The starting design was a 94-residue helical minibinder that lay with its first helix across adenosylcobinamide kinase from Bacillales. Every structure and ranking described here came from computation, and none from experiment.

Target sequence: MSLILVTGGVRSGKSGFAEELAAETGKRVLYVATGEAKDEEMRSRIALHRSRRPADWGCVEIPLRLSESIQAAREYEVVLIDCLSTWVSNRLMAVPEPEWRSEAITREVYEEATSWLDGVAASSRTVIAVTSEVGLGGVAMSRLGRWFADVLGDVNQMTARRADTVYAVWSGIPWRIKG

Starting binder: HLTPAERRYRRAKADHQANMDKAELHTFFAFDKGDDVPRSLIRAYRNAIKAFREHIEAAGAVGSPEAREGRPKLKEYEAKLRELEREAEEHRRQ

Co-folded model of the target and the binder:
Amino acid sequence: MSLILVTGGVRSGKSGFAEELAAETGKRVLYVATGEAKDEEMRSRIALHRSRRPADWGCVEIPLRLSESIQAAREYEVVLIDCLSTWVSNRLMAVPEPEWRSEAITREVYEEATSWLDGVAASSRTVIAVTSEVGLGGVAMSRLGRWFADVLGDVNQMTARRADTVYAVWSGIPWRIKG
Amino acid sequence: HLTPAERRYRRAKADHQANMDKAELHTFFAFDKGDDVPRSLIRAYRNAIKAFREHIEAAGAVGSPEAREGRPKLKEYEAKLRELEREAEEHRRQ
């Protein structure tokens, strides 16, 4: 019954810290990868990520319908989502260019985020979600990049509002900014 | 009313811009969890370079200065792709 948000920049150590949090519970963990396994190289990368975690952790790929992570966690006490930023990217990159910045598509992303957060709230599980901090470098001023930054920024705020704890990870050092 | 060449130019320009946007977003996620160069990043660069070449060719057909003015940037992107491919090859040889 708790939601922990872990935010940080690219290569901040945010994923490693979230994995440490999950491991410290001593409980059964489901690792949720939002990356897609589209070819053998991607499957090899997913296998590498699995090998860096305790062997008794579950692992699933959920690139698009984030609310499915709660259903998949039936036998697990902790769910680790890695990550919301890739999840948002998956949703937006699938959109044809003429529909970029569509209000309807943007609303669909927010509805899925809300469905996921409602499922977390109704669950007895601890959920740890990793995300990228928006505006701390790297995001271009392109039309797609601005749409991504807007949507991810909103999803991060929606999640942080519901979270019991929020960490900002800077250069491998976590700072508890909420909770 | 646009000629066929003008229609191709406008489409090629739009495709180039869209593929550049995608490559930039892929770059944002590159290396987030490791040092390996993702295949998705390499594909994004290849797609952007292909779209850029088509844009330059179509610009030439309609007399746009973009045909000449775009060549240095295209070469920059081609060099970046070669660097990414070299880095990916080095990681696979470990």
């Amino acid at each position: 019954m708790s939601l922990i948000l872990v935010t940080g920049g690219v290569r901040s150590g945010k994923s490693g810290f979230a994995e440490e949090l999950a491991a410290e519970t001593g409980k059964r963990v489901l690792y949720v990868a939002t990356g897609e396994a589209k070819d053998e190289e991607m499957r090899s990368r997913i296998a590498l990520h699995r090998s860096r975690r305790p062997a008794d952790w579950g692992c699933v790929e959920i690139p698009l319908r984030l609310s499915e992570s709660i259903q998949a966690a039936r036998e697990y006490e902790v769910v680790l989502i890695d990550c919301l930023s890739t999840w948002v990217s998956n949703r937006l990159m699938a959109v044809p260019e003429p529909e970029w910045r569509s209000e309807a598509i943007t609303r669909e992303v927010y509805e899925e985020a809300t469905s996921w957060l409602d499922g977390v709230a109704a669950s007895s599980r601890t959920v740890i979600a990793v995300t990228s901090e928006v505006g701390l470098g790297g995001v271009a001023m392109s039309r797609l990049g601005r749409w991504f930054a807007d949507v991810l920024g909103d999803v991060n705020q929606m999640t942080a509002r519901r979270a019991d704890t929020v960490y900002a990870v800077w250069s491998g050092i976590p700072w508890r900014i909420k909770g | 009313h646009l000629t066929p060449a003008e229609r191709r130019y406008r489409r090629a320009k739009a495709d180039h811009q869209a593929n550049m946007d995608k490559a930039e977003l892929h770059t944002f996620f590159a290396f987030d969890k490791g040092d390996d160069v993702p295949r998705s990043l390499i594909r994004a660069y290849r797609n952007a370079i292909k779209a850029f070449r088509e844009h330059i060719e179509a610009a030439g057909a309609v007399g746009s200065p973009e045909a000449r003015e775009g060549r240095p940037k295209l070469k920059e992107y081609e060099a970046k792709l070669r660097e990414l491919e070299r880095e990916a090859e080095e990681h696979r040889r470990q």

At one end of helix 1, binder residues A18, D21 and K22 met a patch formed by target E97, W100, S142 and L144. In the middle, binder L25, H26, F28 and F29 covered a largely hydrophobic surface around target M93 and F148. At the far end, binder D32 and K33 formed salt bridges with target K14 and D82, respectively. The following loop reached target R11, and binder R39 and R43 on helix 2 paired with target E41 and D39.

Each mutant was made from the running best, initially this design, and compared with it. All mutations were in the binder.

## Mutant 1: D35G and D36P

In the loop after helix 1, D35 formed a salt bridge with target R11, while D36 only grazed target R45. The double mutant ranked higher and became the running best.

G35 gave up the salt bridge, P36 rested against target R45, and binder R43 gained a salt bridge with target E36. Glycine allows unusual backbone angles and proline restricts them, so the pair may have suited this turn, although neither was tested alone.

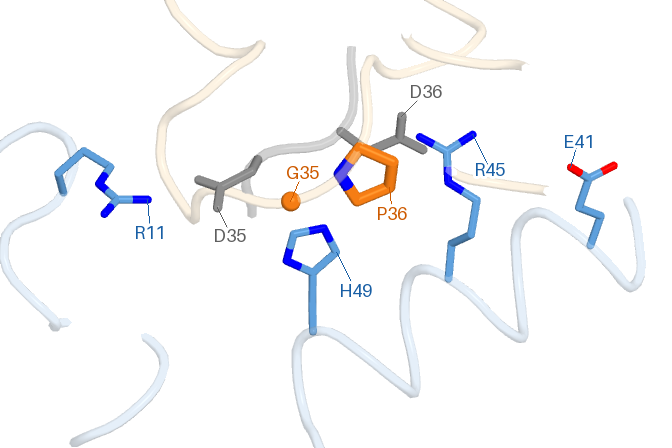
D35G and D36P near target R11, E41, R45 and H49, with old side chains in gray, new ones in orange and target residues in blue. Only one of the repeated predictions is pictured each time, with dashes for its possible hydrogen bonds; only those that persist from model to model count as bonds in the text.

## Mutant 2: A18K and K22T

On helix 1, A18 sat against target E97 and W100, and K22 lightly brushed target M93, W100 and L144. Replacing both gave a design that ranked far lower.

The binder could no longer be placed reliably, so there were no new contacts to interpret. Lysine may have crowded the alanine's site, or the β-branched threonine may have weakened the helix.

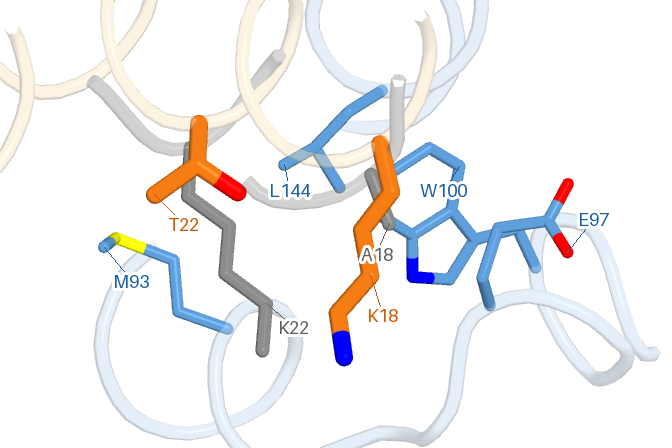
A18K and K22T with target M93, E97, W100 and L144.

## Mutant 3: D32L

D32, near the end of helix 1, touched target V10, hydrogen-bonded to the backbone of target R11 and formed a salt bridge with target K14. With leucine there, the design ranked far lower.

Again no dependable binding position emerged. A carboxylate suits a site lined by backbone amides and a lysine, and leucine, though similar in size, probably left those groups without a partner.

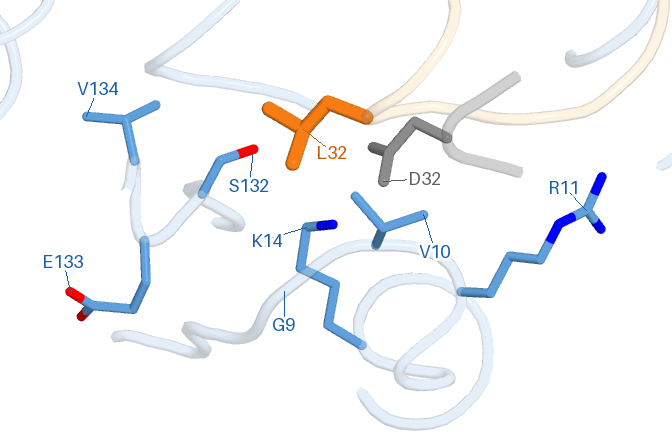
D32L among target G9, V10, R11, K14 and S132.

## Mutant 4: F29L

The ring of F29, on helix 1, lay against target S85, T86, S89 and F148. This mutation ranked far higher and was carried forward.

L29 kept only target S85 and S89. Elsewhere, binder D32 gained a hydrogen bond to target S132, and binder K33 came close to the similarly charged target R45. The smaller side chain may have let the helix settle better, outweighing any repulsion. Touching more target residues had not made phenylalanine the better fit.

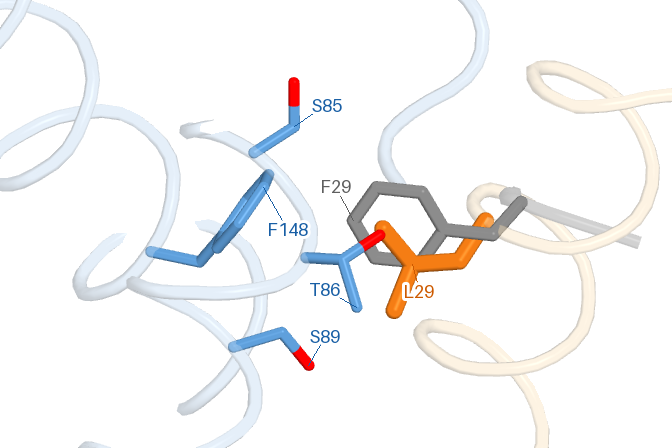
F29L beside target S85, T86, S89 and F148.

## Mutant 5: R43K

R43 reached from helix 2 to form a salt bridge with target E36. Lysine left the ranking about the same, and the running best stayed in place.

K43 made no lasting target contact, and binder K33 was no longer close to target R45. Either those changes offset each other or this peripheral salt bridge was worth little.

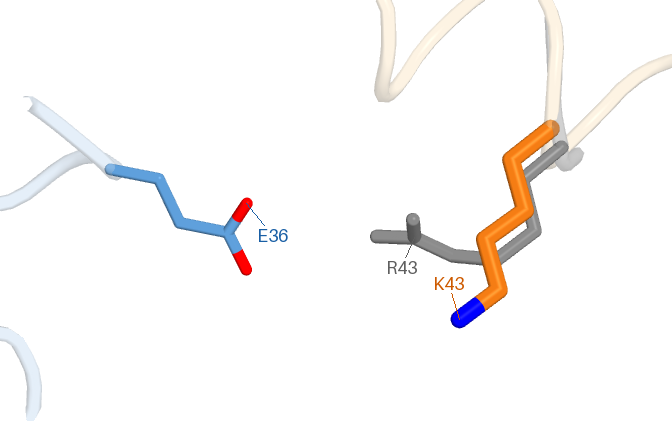
R43K and target E36.

## Mutant 6: A18R and F28L

A18 contacted target E97 and W100, while F28, farther along helix 1, nestled among target V10, G138, V139 and F148. Together the mutations ranked far lower.

R18 kept the alanine's neighbors, but L28 only skimmed target V134 and F148. Binder K22, E24 and L29 lost their respective contacts with target W100, A140 and S89, although binder D32 gained a backbone hydrogen bond with target R11. An underfilled pocket at position 28 was a plausible cause, but the arginine may have contributed too.

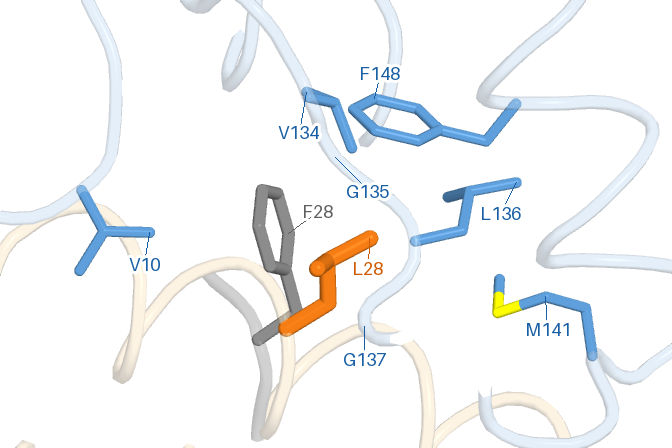
F28L with target V10, V134, G137, M141 and F148.

## Mutant 7: F31L and F52M

F31 on helix 1 made only glancing contact with target V10 and R11, and F52 on helix 2 had no steady partner on the target. The pair ranked higher, so both mutations joined the running best.

L31 brushed the same residues, and M52 stayed out of the interface. The contacts did not explain the gain or show which mutation supplied it.

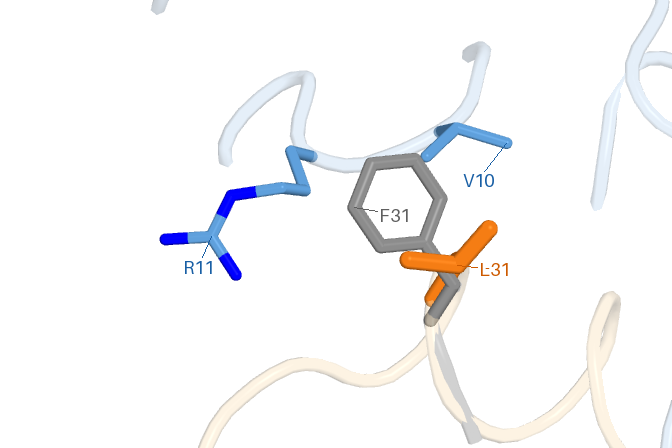
F31L next to target V10 and R11.

## Mutant 8: F28W and D32L

F28 occupied its pocket of target V10, G138, V139 and F148, and D32 bonded to target K14 and S132. This combination ranked far below the running best.

W28 touched target G137 and F148 and hydrogen-bonded to the G137 backbone. L32 lay against target V10 and S132 without the aspartate's polar bonds. Binder L29 gained target F148, but binder D21 lost its hydrogen bond to target L144, and binder E24 left target A140. Since D32L had already done badly alone, the result said little about tryptophan.

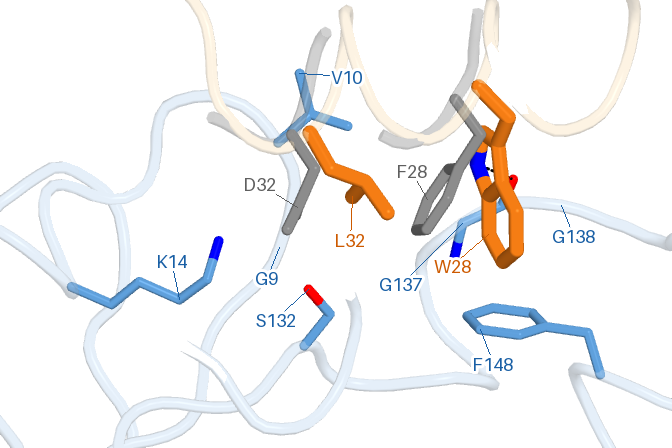
F28W and D32L among target V10, K14, S132, G137 and F148.

## Mutant 9: F28M and P36H

Here the pocket residue F28 was changed along with loop residue P36, which by then had no steady target contact. The mutant ranked lower.

M28 retained only target F148, and H36 found no partner. Binder D21 lost its hydrogen bond, while binder E24 and L29 lost target A140 and S89. A flexible methionine probably replaced the flat ring poorly, though removing the proline could also have loosened the loop.

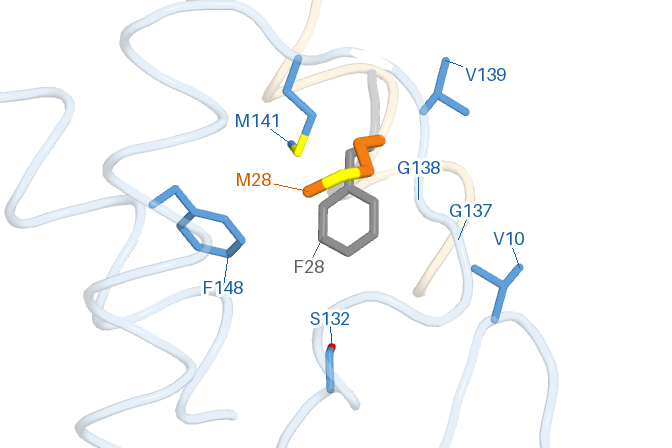
F28M with target V10, G138, V139 and F148.

## Mutant 10: R39P

In the running best, R39 on helix 2 just reached target E40. Proline made no real difference to the ranking and was not kept.

P39 rested against target E41. Proline usually disrupts helices, but it is often tolerated near their beginning, which may explain the result here.

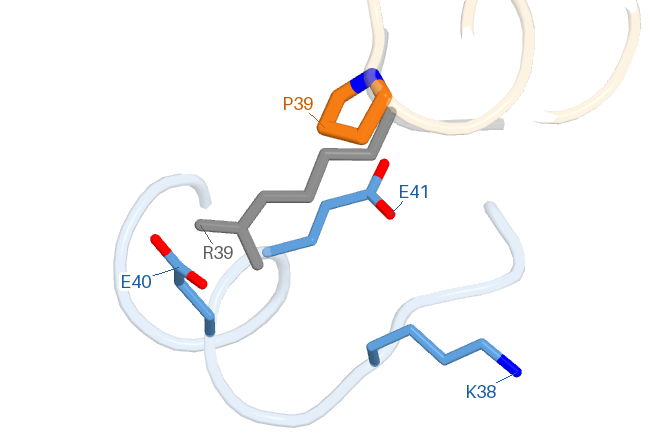
R39P near target K38, E40 and E41.

## Mutant 11: D21A and K22Y

D21 on helix 1 contacted target W100, S142 and L144 and hydrogen-bonded to the L144 backbone. Its neighbor K22 lay along target W100 and L144. The design with both mutations ranked far lower.

A21 still touched target W100 and L144 but lost S142 and the hydrogen bond. Y22 contacted target M93, W100 and L144 and hydrogen-bonded to the backbone of target V95. The aspartate may have been an anchor that these additions could not replace, or the tyrosine may have been too bulky.

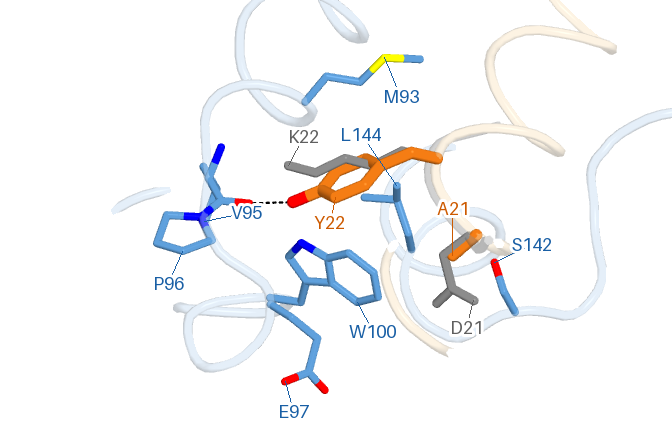
D21A and K22Y with target M93, V95, W100, S142 and L144.

## Mutant 12: L31R and A88E

L31 sat at the edge of the interface, grazing target V10 and R11, and A88 on helix 3 had no regular target contact. The mutant ranked about level with the running best, which was retained.

R31 leaned on target V10, while E88 made no steady contact. Position 31 seemed exposed enough to accept a charge.

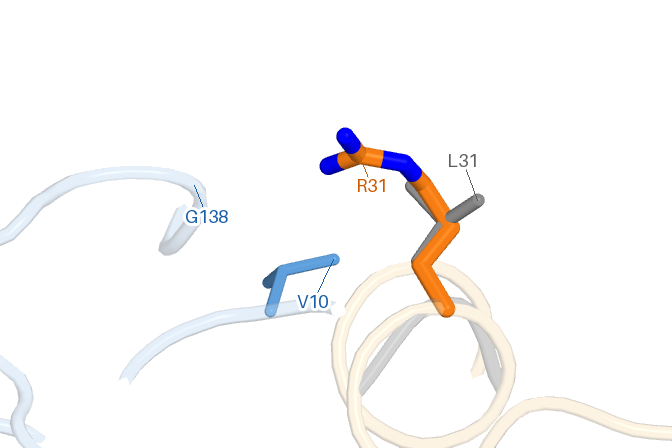
L31R beside target V10 and G138.

## Mutant 13: K22N and L25Y

K22 touched target W100 and L144, and L25, in the middle of the binding helix, fitted among target M93, L144 and F148. This pair ranked far lower.

The prediction gave no trustworthy arrangement of the complex. Tyrosine may have been too large and polar for the leucine's hydrophobic site, and asparagine has less reach and helix propensity than lysine. Either could have been responsible.

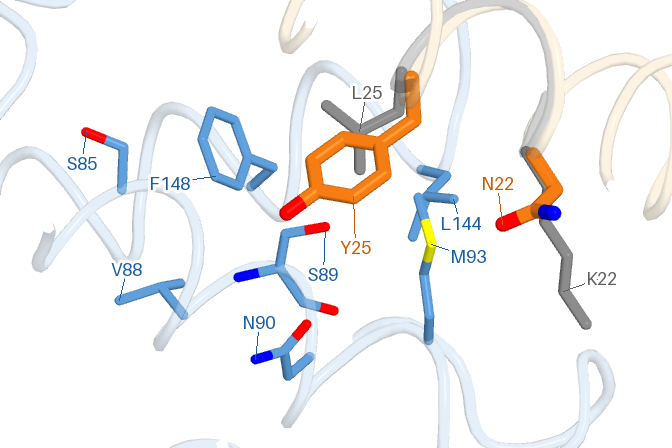
K22N and L25Y laid onto the earlier design's pose, with target S85, S89, M93, L144 and F148.

## Mutant 14: R43Y

R43 on helix 2 still held its salt bridge with target E36. With tyrosine the ranking was essentially unchanged, so arginine stayed.

Y43 had no persistent target contact. Together with R43K, this suggested that the salt bridge was dispensable, as solvent-exposed ion pairs often are.

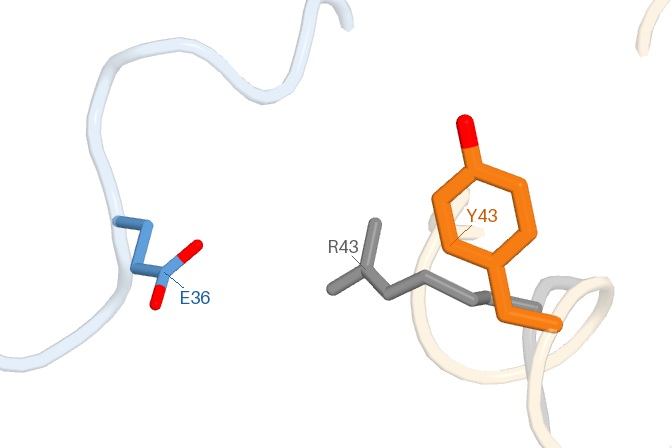
R43Y and target E36.

## Mutant 15: A18R and R39Q

A18 on helix 1 lay against target E97 and W100, and R39 on helix 2 brushed target E40. The resulting design ranked lower.

R18 kept the same partners, and Q39 touched target E41, so the contacts showed no obvious defect. Because position 39 had tolerated proline, crowding at position 18 seemed the likelier cause, though A18R was never tested alone.

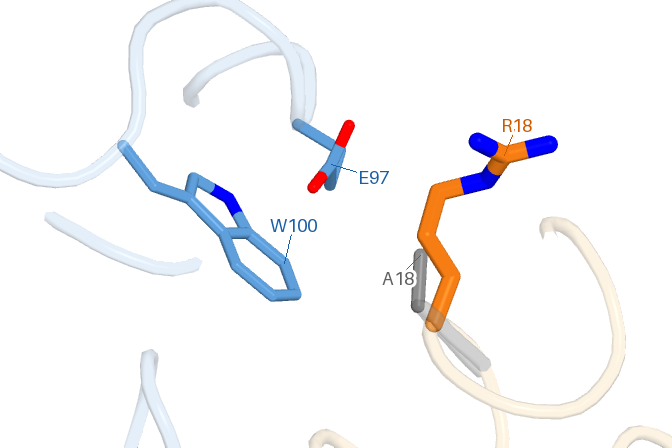
A18R against target E97 and W100.

## Mutant 16: E24Y and F28N

E24 touched target A140, one helical turn from F28 in its pocket of target V10, G138, V139 and F148. Changing both sent the design far lower in the ranking.

Neither new side chain held a target contact. Binder D21 also lost its hydrogen bond, and binder K22 and L29 lost target W100 and S89. A small polar asparagine was probably a poor match for the pocket, although the tyrosine's share could not be separated.

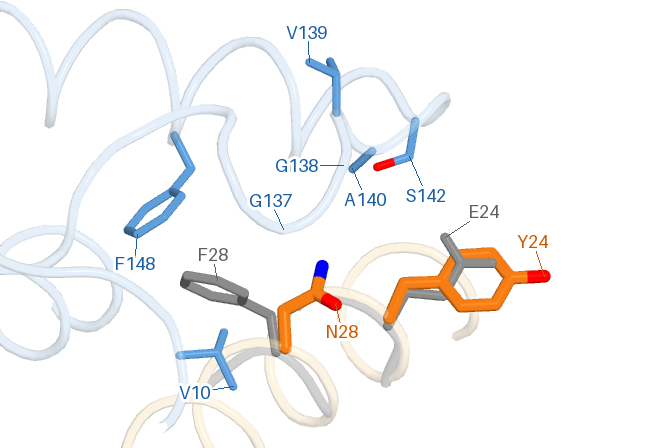
E24Y and F28N with target V10, G138, V139, A140 and F148.

## Mutant 17: H26T

H26 on helix 1 rested on target M93. The threonine version ranked about the same and was not carried forward.

T26 made only faint contact with that methionine, suggesting that close packing at this position added little.

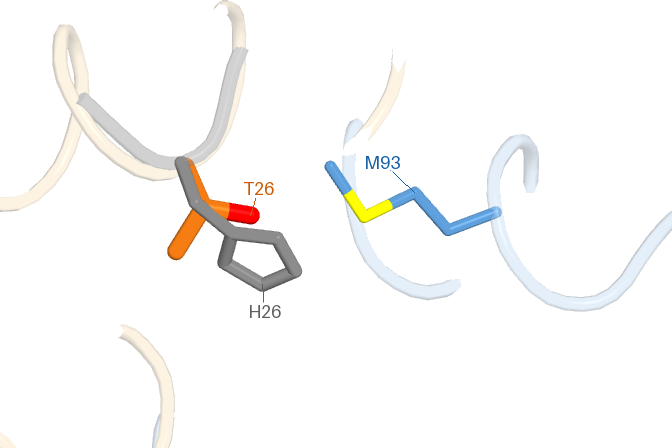
H26T beside target M93.

## Mutant 18: L31W

L31, late in helix 1, lightly touched target V10 and R11. Tryptophan ranked neither clearly higher nor lower, and leucine remained.

W31 lay against target V10. As with arginine, firmer contact brought no benefit, probably because much of the side chain stayed in solvent.

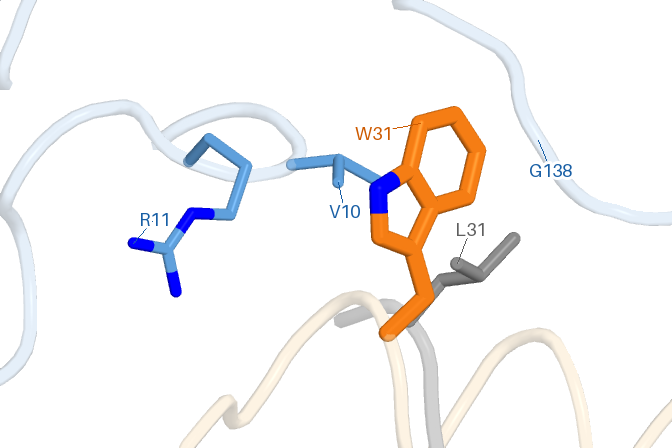
L31W with target V10, R11 and G138.

## The overall best and what the target favored

Mutant 7 was the best design overall, carrying F29L, F31L, D35G, D36P and F52M. It ranked far higher than the start, and its interface was predicted with confidence.

Final binder: HLTPAERRYRRAKADHQANMDKAELHTFLALDKGGPVPRSLIRAYRNAIKAMREHIEAAGAVGSPEAREGRPKLKEYEAKLRELEREAEEHRRQ

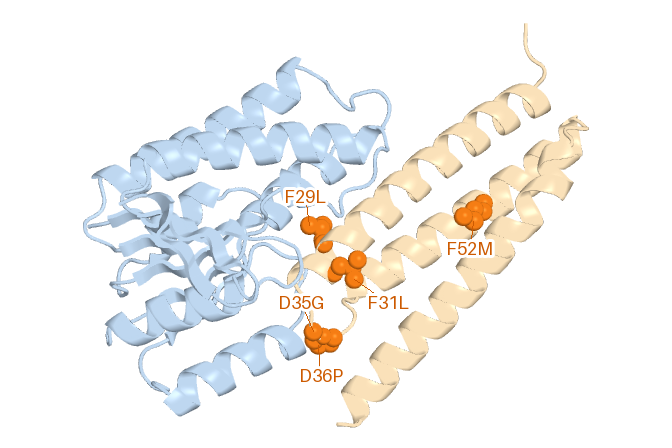
The whole final complex, with the target in pale blue, the binder in pale orange and side chains that differ from the start as orange spheres.

The predictions favored a helix with a hydrophobic center and a polar anchor on either side. In the center, binder L25 met target M93, L144 and F148, and binder F28 filled the pocket by target V10, G138, V139 and F148. Every mutant that replaced either ranked lower, though each also carried a second mutation. The clearest single gain came from leucine in place of phenylalanine at position 29, facing target S85 and S89.

The best-supported anchor was binder D32, whose carboxylate paired with target K14 and S132. On the other side, paired mutations pointed to keeping binder D21 for its hydrogen bond to the target L144 backbone, along with a small A18 and the long chain of K22 beside target W100. Glycine and proline were favored together at loop positions 35 and 36, whereas binder positions 26, 31, 39 and 43 tolerated quite different side chains.

The changes to avoid, by these predictions, were a hydrophobic replacement for D32 and, less certainly, long basic residues at 18, loss of the aspartate at 21, tyrosine at 25 and substitutes for phenylalanine at 28. Fit along helix 1 appeared to matter more to predicted binding than extra contact at the rim.